Antibody Fv mutants against bacterial acyl carrier protein

The target was bacterial acyl carrier protein, which carries growing acyl chains during fatty acid synthesis. The site was a largely helical surface where hydrophobic side chains lay among polar and charged ones. All structures and binding outcomes were computational predictions, and none was measured by experiment.

Target sequence: MSQDVLAKLIDVASQHFKVDRTTLTPETDFFKELGINSFQALSLLSEIEKKFSIEIPDYELQGVNTFNQLAEVISSRIG

Starting Fv: VH: QITLKESGPTLVKPTQTLTLTCTFSGFSLTTFFVGLSWIRQPPGKALEWLALIERQPSGTNNPSLKSRLTVTKDTSKNQVVLTMTNMDPVDTATYYCARLVSARRYLYWGQGTLVTVSS VL: DIQMTQSPSSLSTSVGDRVTITCRASQGISDALAWYQQKPGKAPKLLIYEASDLESGVASRFSGSGSGTDFTFTISSLQPEDVATYFCQQGYTENGTFGQGTKLEIK

Structure prediction before any mutation:
């Protein structure tokens, strides 16, 4: 369940940022390693919310920096 | 509860520097999924985006005003400060701070503060 | 910069009428379009985001449609409390450009 979400998330992020999917890992810190800003993060979040048909409260995103952490938040919302 | 409030002078003379503070609560600029913008509205005119402030050290300024704008933040005080140099009567406007959320929309706004630039 | 052209600039109509306001972007912005209501002396209030999604707590008589460059905002049956100025805003770029506004009044 969460591995399927993680794979889809990395695919969405790879396409959104036009980054080689093979360079992305569950532990990739997308702010430090990809250098994205908050506008780009909110844009990705919009695509994620559409892809998974969910809304994520912003307080659940505190401390989320890696794909694995974000996938866990997504999984808790799709249930 | 999320709140934002603009504070600073309401009257500024031409050529002076304007400094405005946005004090907010209910969220933090220490997370990556949060953005805060300064947006202004001249009386009877369209809203104009000025700057986006976020967790990354460098924000983004409106390119037409870039040389006049500086935005700084104090995440420990939940404050963002807008500094705008060489004020002119055309800069007379209500200045808002507003929070950018997912789907790139401004859901939360301060009440605004009117700044008048005149001799 | 992406320019947002709003039409009409003002509109006067009757309670119960259908209201239509349009917004055109100078380039494609996908569905990254929001609609705001602003009453005198107040900050804008978000009504519609992503062209057609209704913000929580907003009355169902408000709706939006469009994608790309042409967008429409509709009030299905105008109420007295809907007297306000309405703005579109593109969220496609960081410098989120606003339309000039449509002032809505009741005859």
């Amino acid at each position: 369940m969460s591995q399927d979400v993680l794979a889809k998330l990395i695919d969405v992020a790879s396409q959104h940022f036009k980054v080689d999917r093979t360079t992305l890992t569950p532990e990739t810190d997308f702010f430090k390693e990809l250098g994205i800003n908050s506008f780009q993060a909110l844009s990705l979040l919009s695509e994620i919310e559409k892809k998974f048909s969910i809304e994520i409260p912003d307080y659940e995103l505190q401390g989320v920096n890696t794909f694995n952490q974000l996938a866990e938040v997504i999984s808790s919302r799709i249930g | 509860q999320i709140t934002l409030k603009e504070s600073g002078p309401t009257l500024v003379k031409p050529t002076q520097t304007l400094t405005l503070t946005c004090t907010f609560s209910g969220f933090s600029l220490t997370t990556f999924f949060v953005g805060l913008s300064w947006i202004r509205q001249p009386p009877g005119k369209a809203l104009e985006w000025l700057a986006l402030i976020e967790r990354q050290p460098s924000g983004t300024n409106n390119p037409s005003l870039k040389s006049r704008l500086t935005v700084t933040k104090d995440t420990s005080k939940n404050q963002v400060v807008l500094t705008m140099t060489n004020m002119d009567p055309v800069d007379t406007a209500t200045y808002y701070c507003a929070r950018l959320v997912s789907a790139r929309r401004y859901l939360y706004w301060g009440q605004g503060t009117l700044v008048t630039v005149s001799s | 910069d992406i320019q947002m052209t709003q039409s009409p600039s003002s509109l006067s109509t009757s309670v119960g009428d259908r209201v239509t306001i349009t917004c055109r972007a100078s380039q494609g912005i996908s569905d990254a379009l929001a609609w705001y209501q602003q009453k005198p002396g107040k900050a804008p209030k978000l009504l519609i985001y992503e062209a057609s999604d209704l913000e929580s707590g907003v009355a169902s008589r408000f709706s939006g449609s469009g994608s790309g460059t042409d967008f429409t905002f509709t009030i299905s049956s105008l109420q007295p409390e809907d007297v306000a100025t309405y703005f579109c805003q593109q969220g496609y770029t960081e410098n989120g450009t606003f339309g000039q506004g449509t002032k809505l009044e009741i005859k």

Antibody residues carry H: or L: for the heavy or light chain, numbered sequentially along each, and target residues have no prefix. At the start, H:Phe33 lay against Phe30, Ala41, Leu45, Leu61 and Val64, and H:Leu100 against Phe39 and Leu42. Hydrogen bonds reached Asn37, Ser38 and Glu49, and salt bridges reached Lys50 and Asp58.

The first mutant, H:R104L in CDR-H3, scored above the starting design and was carried forward. Arginine had rested against Phe39 and Ser43, and leucine kept both while adding Leu42. A nonpolar side chain probably suited this hydrophobic stretch of helix better than a charged one.

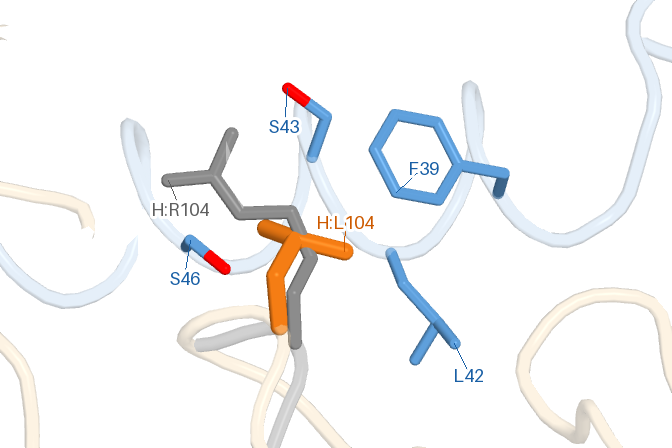
H:R104L, with the old side chain in gray, the new one in orange, and target residues Phe39, Leu42, Ser43 and Ser46 in blue. Throughout, dashed lines are the polar contacts of just the one model drawn; the text follows the consensus of the predictions, so the two can differ.

H:F32P in CDR-H1 scored about level with the best design so far and was not kept. Proline retained the contacts with Phe31 and Asn65 and added Phe30. That gain may have been offset elsewhere, as hydrogen bonds from the H:Val34 backbone to Ser38 and from H:Arg55 to Asn65 disappeared, and H:Gln56 left Phe31.

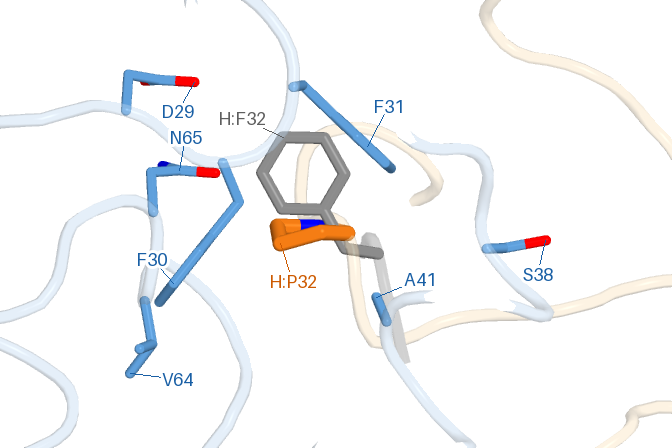
H:F32P beside target residues Phe30, Phe31 and Asn65.

In CDR-H2, H:E54T was expected to reduce affinity and was dropped. Glutamate had touched Asn37 and hydrogen-bonded to both the backbone and side chain of Ser38. Threonine merely touched Ser38, presumably too short to make those bonds. Although H:Gln56 gained contact with Asn37, L:Glu94 lost its hydrogen bond there.

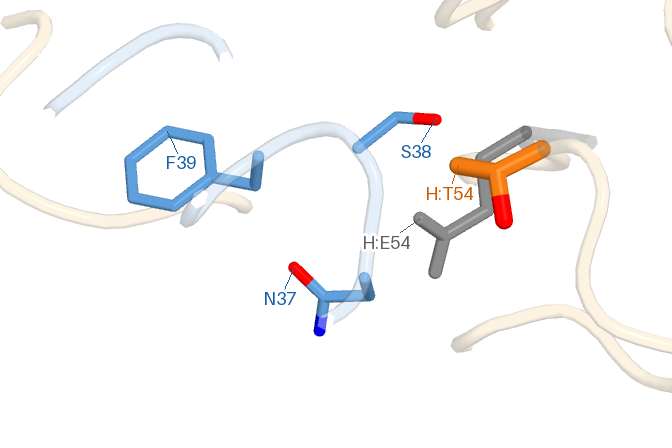
H:E54T with target residues Asn37, Ser38 and Phe39.

The predicted effect of H:R99K in CDR-H3 was neutral, so arginine stayed. Lysine gave up the packing against Asp58 but preserved the salt bridge, suggesting that the positive charge mattered more than the group bearing it.

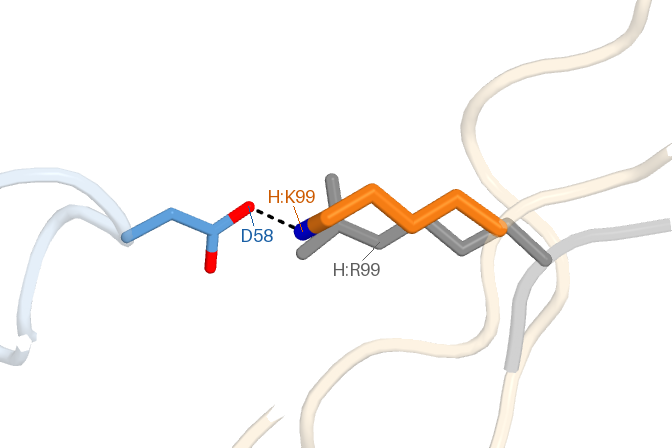
H:R99K next to the target's Asp58.

H:S102L, also in CDR-H3, was computed to be strongly unfavorable and was discarded. Serine had touched Leu45 and hydrogen-bonded to Glu49. Leucine reached both Leu42 and Leu45 but had no hydroxyl to offer, and probably left the carboxylate without a partner beside a bulky nonpolar group.

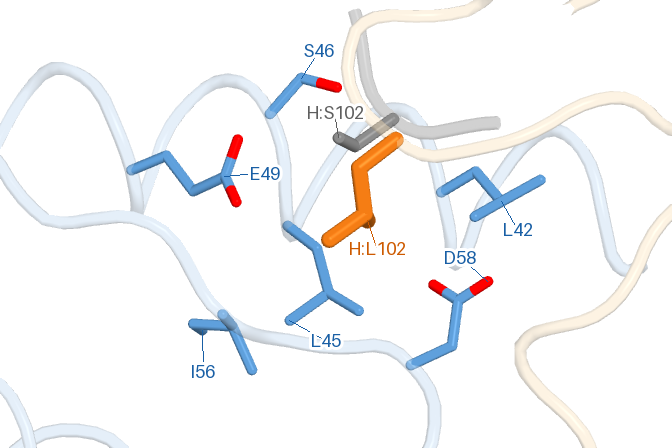
H:S102L among target residues Leu42, Leu45, Ser46 and Glu49.

By the model, the CDR-H1 mutant H:F33V was less likely to bind, and it was set aside. Valine kept Ala41, Leu45 and Leu61 and picked up Leu42, but no longer reached Val64, while H:Gln56 lost contact with Phe31. The small branched side chain likely filled this hydrophobic patch less fully than the ring.

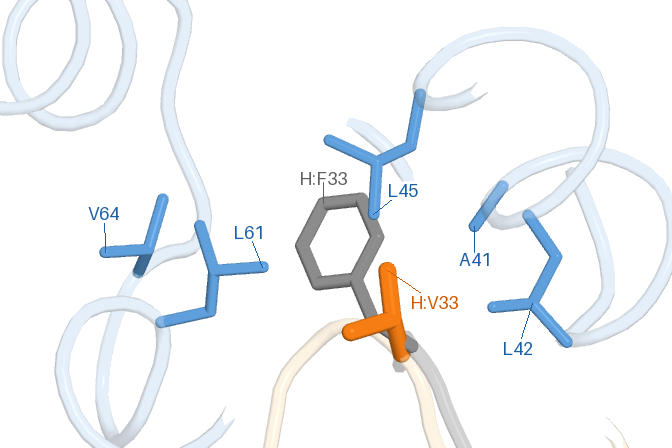
H:F33V with target residues Ala41, Leu42, Leu45, Leu61 and Val64.

H:T31N in CDR-H1 was expected to enhance affinity, and it joined H:R104L in the best design so far. Threonine had hydrogen-bonded to the Leu61 backbone, whereas asparagine bonded to the Asp58 backbone and lay against Gln62. Neighboring H:Thr30 also gained a hydrogen bond to Gln62. This arrangement apparently outweighed the loss of the bonds from H:Val34 to Ser38 and from H:Arg55 to Asn65.

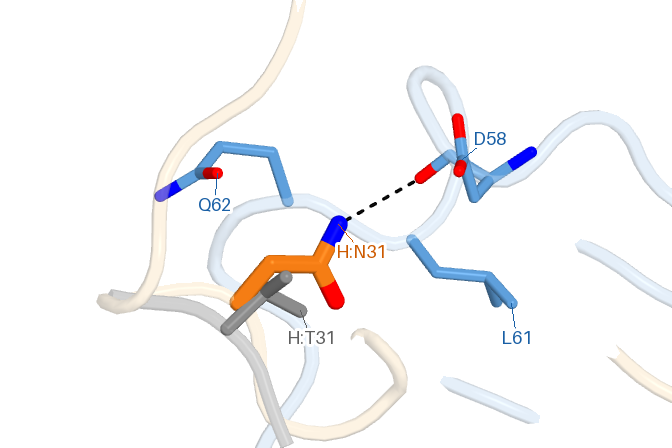
H:T31N near target residues Asp58, Leu61 and Gln62.

In the same loop, H:F33L scored far below the best design so far, so phenylalanine remained. Leucine kept Ala41, Leu61 and Val64 and added Phe31, but lost Phe30 and Leu45. H:Asn31 switched its hydrogen bond from the Asp58 backbone to that of Leu61, and both it and H:Thr30 lost their contacts with Gln62. Alongside the valine result, this suggested that the ring filled the patch best and perhaps also positioned the loop.

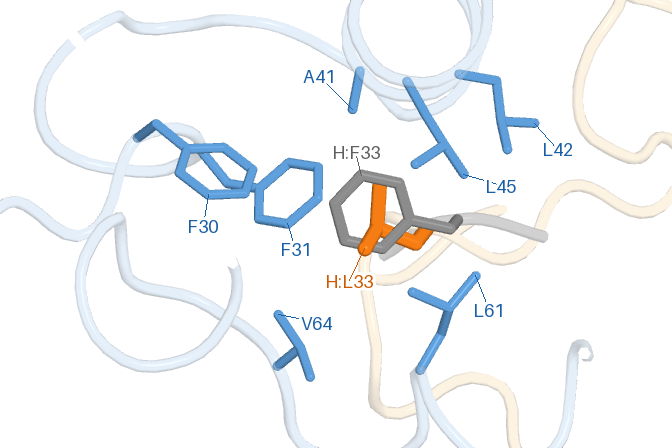
H:F33L among target residues Phe30, Phe31, Leu45, Leu61 and Val64.

H:F32Y in CDR-H1 left predicted affinity essentially unchanged and was not adopted. Tyrosine stayed against Phe31 but lost Asn65, and H:Arg55 came away from Phe31. Since proline had also been tolerated, this position seemed to accept quite different rings beside Phe31.

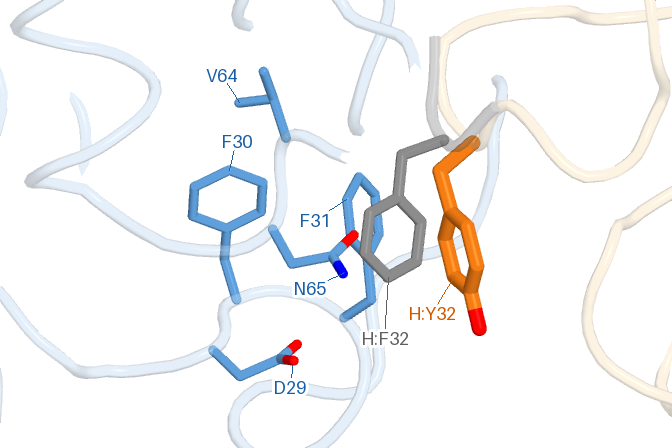
H:F32Y beside target residues Phe31, Val64 and Asn65.

The CDR-H2 mutation H:L52N was computed to be about neutral, and leucine was retained. Leucine had leaned on Phe39, while asparagine found no consistent partner on the target. H:Glu54 gained a hydrogen bond to Ser38, which may have made up for the missing hydrophobic contact.

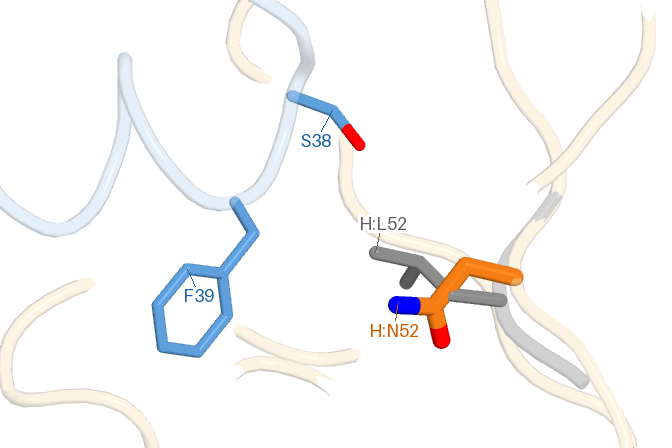
H:L52N with target residues Ser38 and Phe39.

For H:V34L in CDR-H1, the predicted effect was negative, and the mutation was dropped. Valine had only grazed Ser38, Leu42 and Asp58. With leucine, the backbone hydrogen-bonded to Ser38, but H:Phe32 lost Asn65. The larger side chain may have shifted the loop, though the contacts gave no clear explanation.

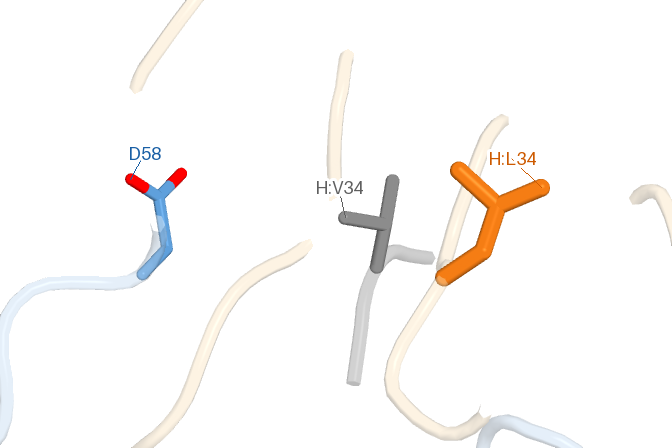
H:V34L shown with the target's Asp58.

One position along, H:G35V was computed to be favorable and was carried forward. Glycine had made only glancing contact with Ser38 and Leu42, and valine settled against both, probably filling spare space. The H:Phe32 backbone gained a hydrogen bond to Ser38, H:Glu54 packed against Ser38, and H:Leu100 met Phe39. In exchange, H:Phe33 lost Phe30 and H:Arg55 lost Phe31.

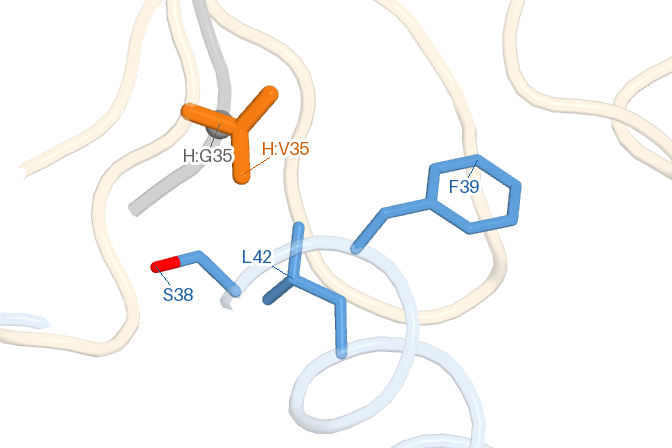
H:G35V alongside target residues Ser38, Phe39 and Leu42.

H:Y108R in CDR-H3 was expected to reduce affinity sharply and was rejected. Neither residue made a lasting contact with the target, so the interface did not explain the result. The tyrosine may have supported the loop's shape or the pairing of the antibody chains.

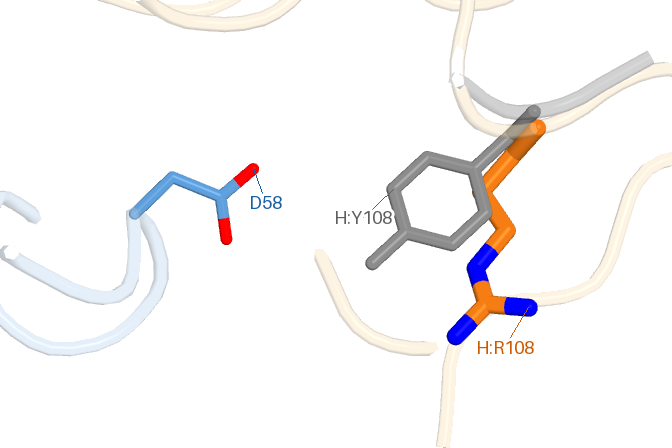
H:Y108R, drawn with target residue Asp58.

With H:R55F in CDR-H2, the Fv was more likely to bind, by the model, and this became the best design so far. Arginine had only brushed Ser38, whereas phenylalanine lay against Phe31. H:Phe32 also reached Gly63 and Val64, and H:Phe33 regained Phe30. The new ring plausibly consolidated an aromatic cluster spanning the interface.

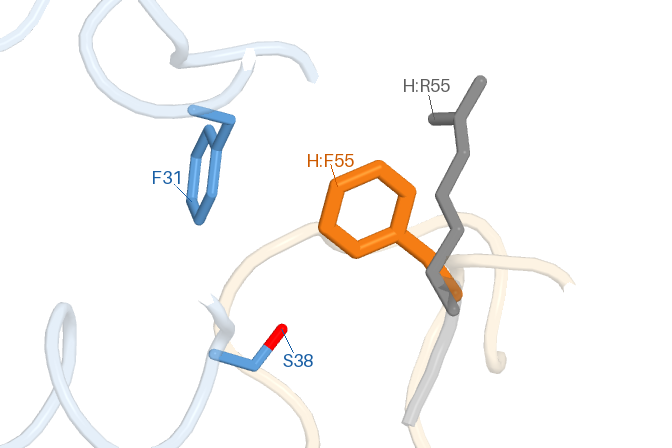
H:R55F with target residues Phe31 and Ser38.

The predicted effect of H:N31S in CDR-H1 was strongly negative, so asparagine stayed. Serine lost the hydrogen bond to the Asp58 backbone and scarcely reached Leu61 and Gln62, while H:Phe32 withdrew from Gly63 and Val64. A new bond from the H:Phe55 backbone to Ser38 evidently did not compensate. Like threonine, serine probably lacked the reach of the amide.

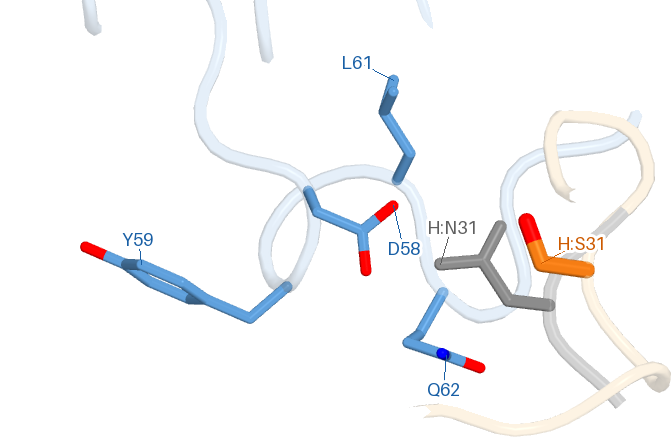
H:N31S near target residues Asp58, Tyr59, Leu61 and Gln62.

H:Q56R in CDR-H2 scored about the same as the best design so far and was not kept. Glutamine's hydrogen bond to the Ile36 backbone gave way to arginine packing against Asn37. H:Arg99 added packing with Asp58, while H:Phe32 lost Gly63 and H:Leu52 lost Phe39, in what seemed an even trade.

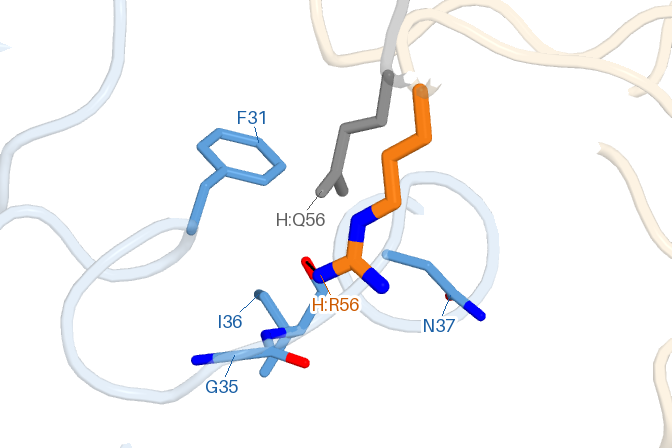
H:Q56R beside target residues Phe31, Ile36 and Asn37.

The best design overall combined H:T31N, H:G35V, H:R55F and H:R104L. It scored far above the start, and its interface was predicted with confidence.

Final Fv: VH: QITLKESGPTLVKPTQTLTLTCTFSGFSLTNFFVVLSWIRQPPGKALEWLALIEFQPSGTNNPSLKSRLTVTKDTSKNQVVLTMTNMDPVDTATYYCARLVSALRYLYWGQGTLVTVSS VL: DIQMTQSPSSLSTSVGDRVTITCRASQGISDALAWYQQKPGKAPKLLIYEASDLESGVASRFSGSGSGTDFTFTISSLQPEDVATYFCQQGYTENGTFGQGTKLEIK

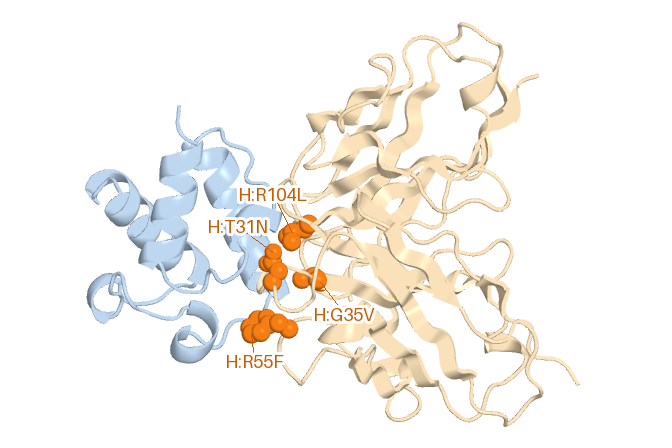
The final complex, with the target in pale blue, the binder in pale orange, and side chains that differ from the start as orange spheres.

Against this target, the predictions favored hydrophobic side chains matched in size to their surroundings. These were phenylalanine at H:33 for the patch around Leu45, Leu61 and Val64, phenylalanine at H:55 beside Phe31, valine at H:35 against Ser38 and Leu42, and leucine at H:104 over Phe39 and Leu42. They also favored specific polar partners: asparagine at H:31 for the Asp58 backbone, glutamate at H:54 for Ser38, and serine at H:102 for Glu49. Either arginine or lysine served at H:99, and H:32, H:52 and H:56 tolerated the replacements tried. The predictions argued against smaller aliphatic residues at H:33, shorter side chains at H:31 or H:54, leucine at H:34 or H:102, and arginine in place of H:Tyr108, even though that tyrosine had no regular contact with the target.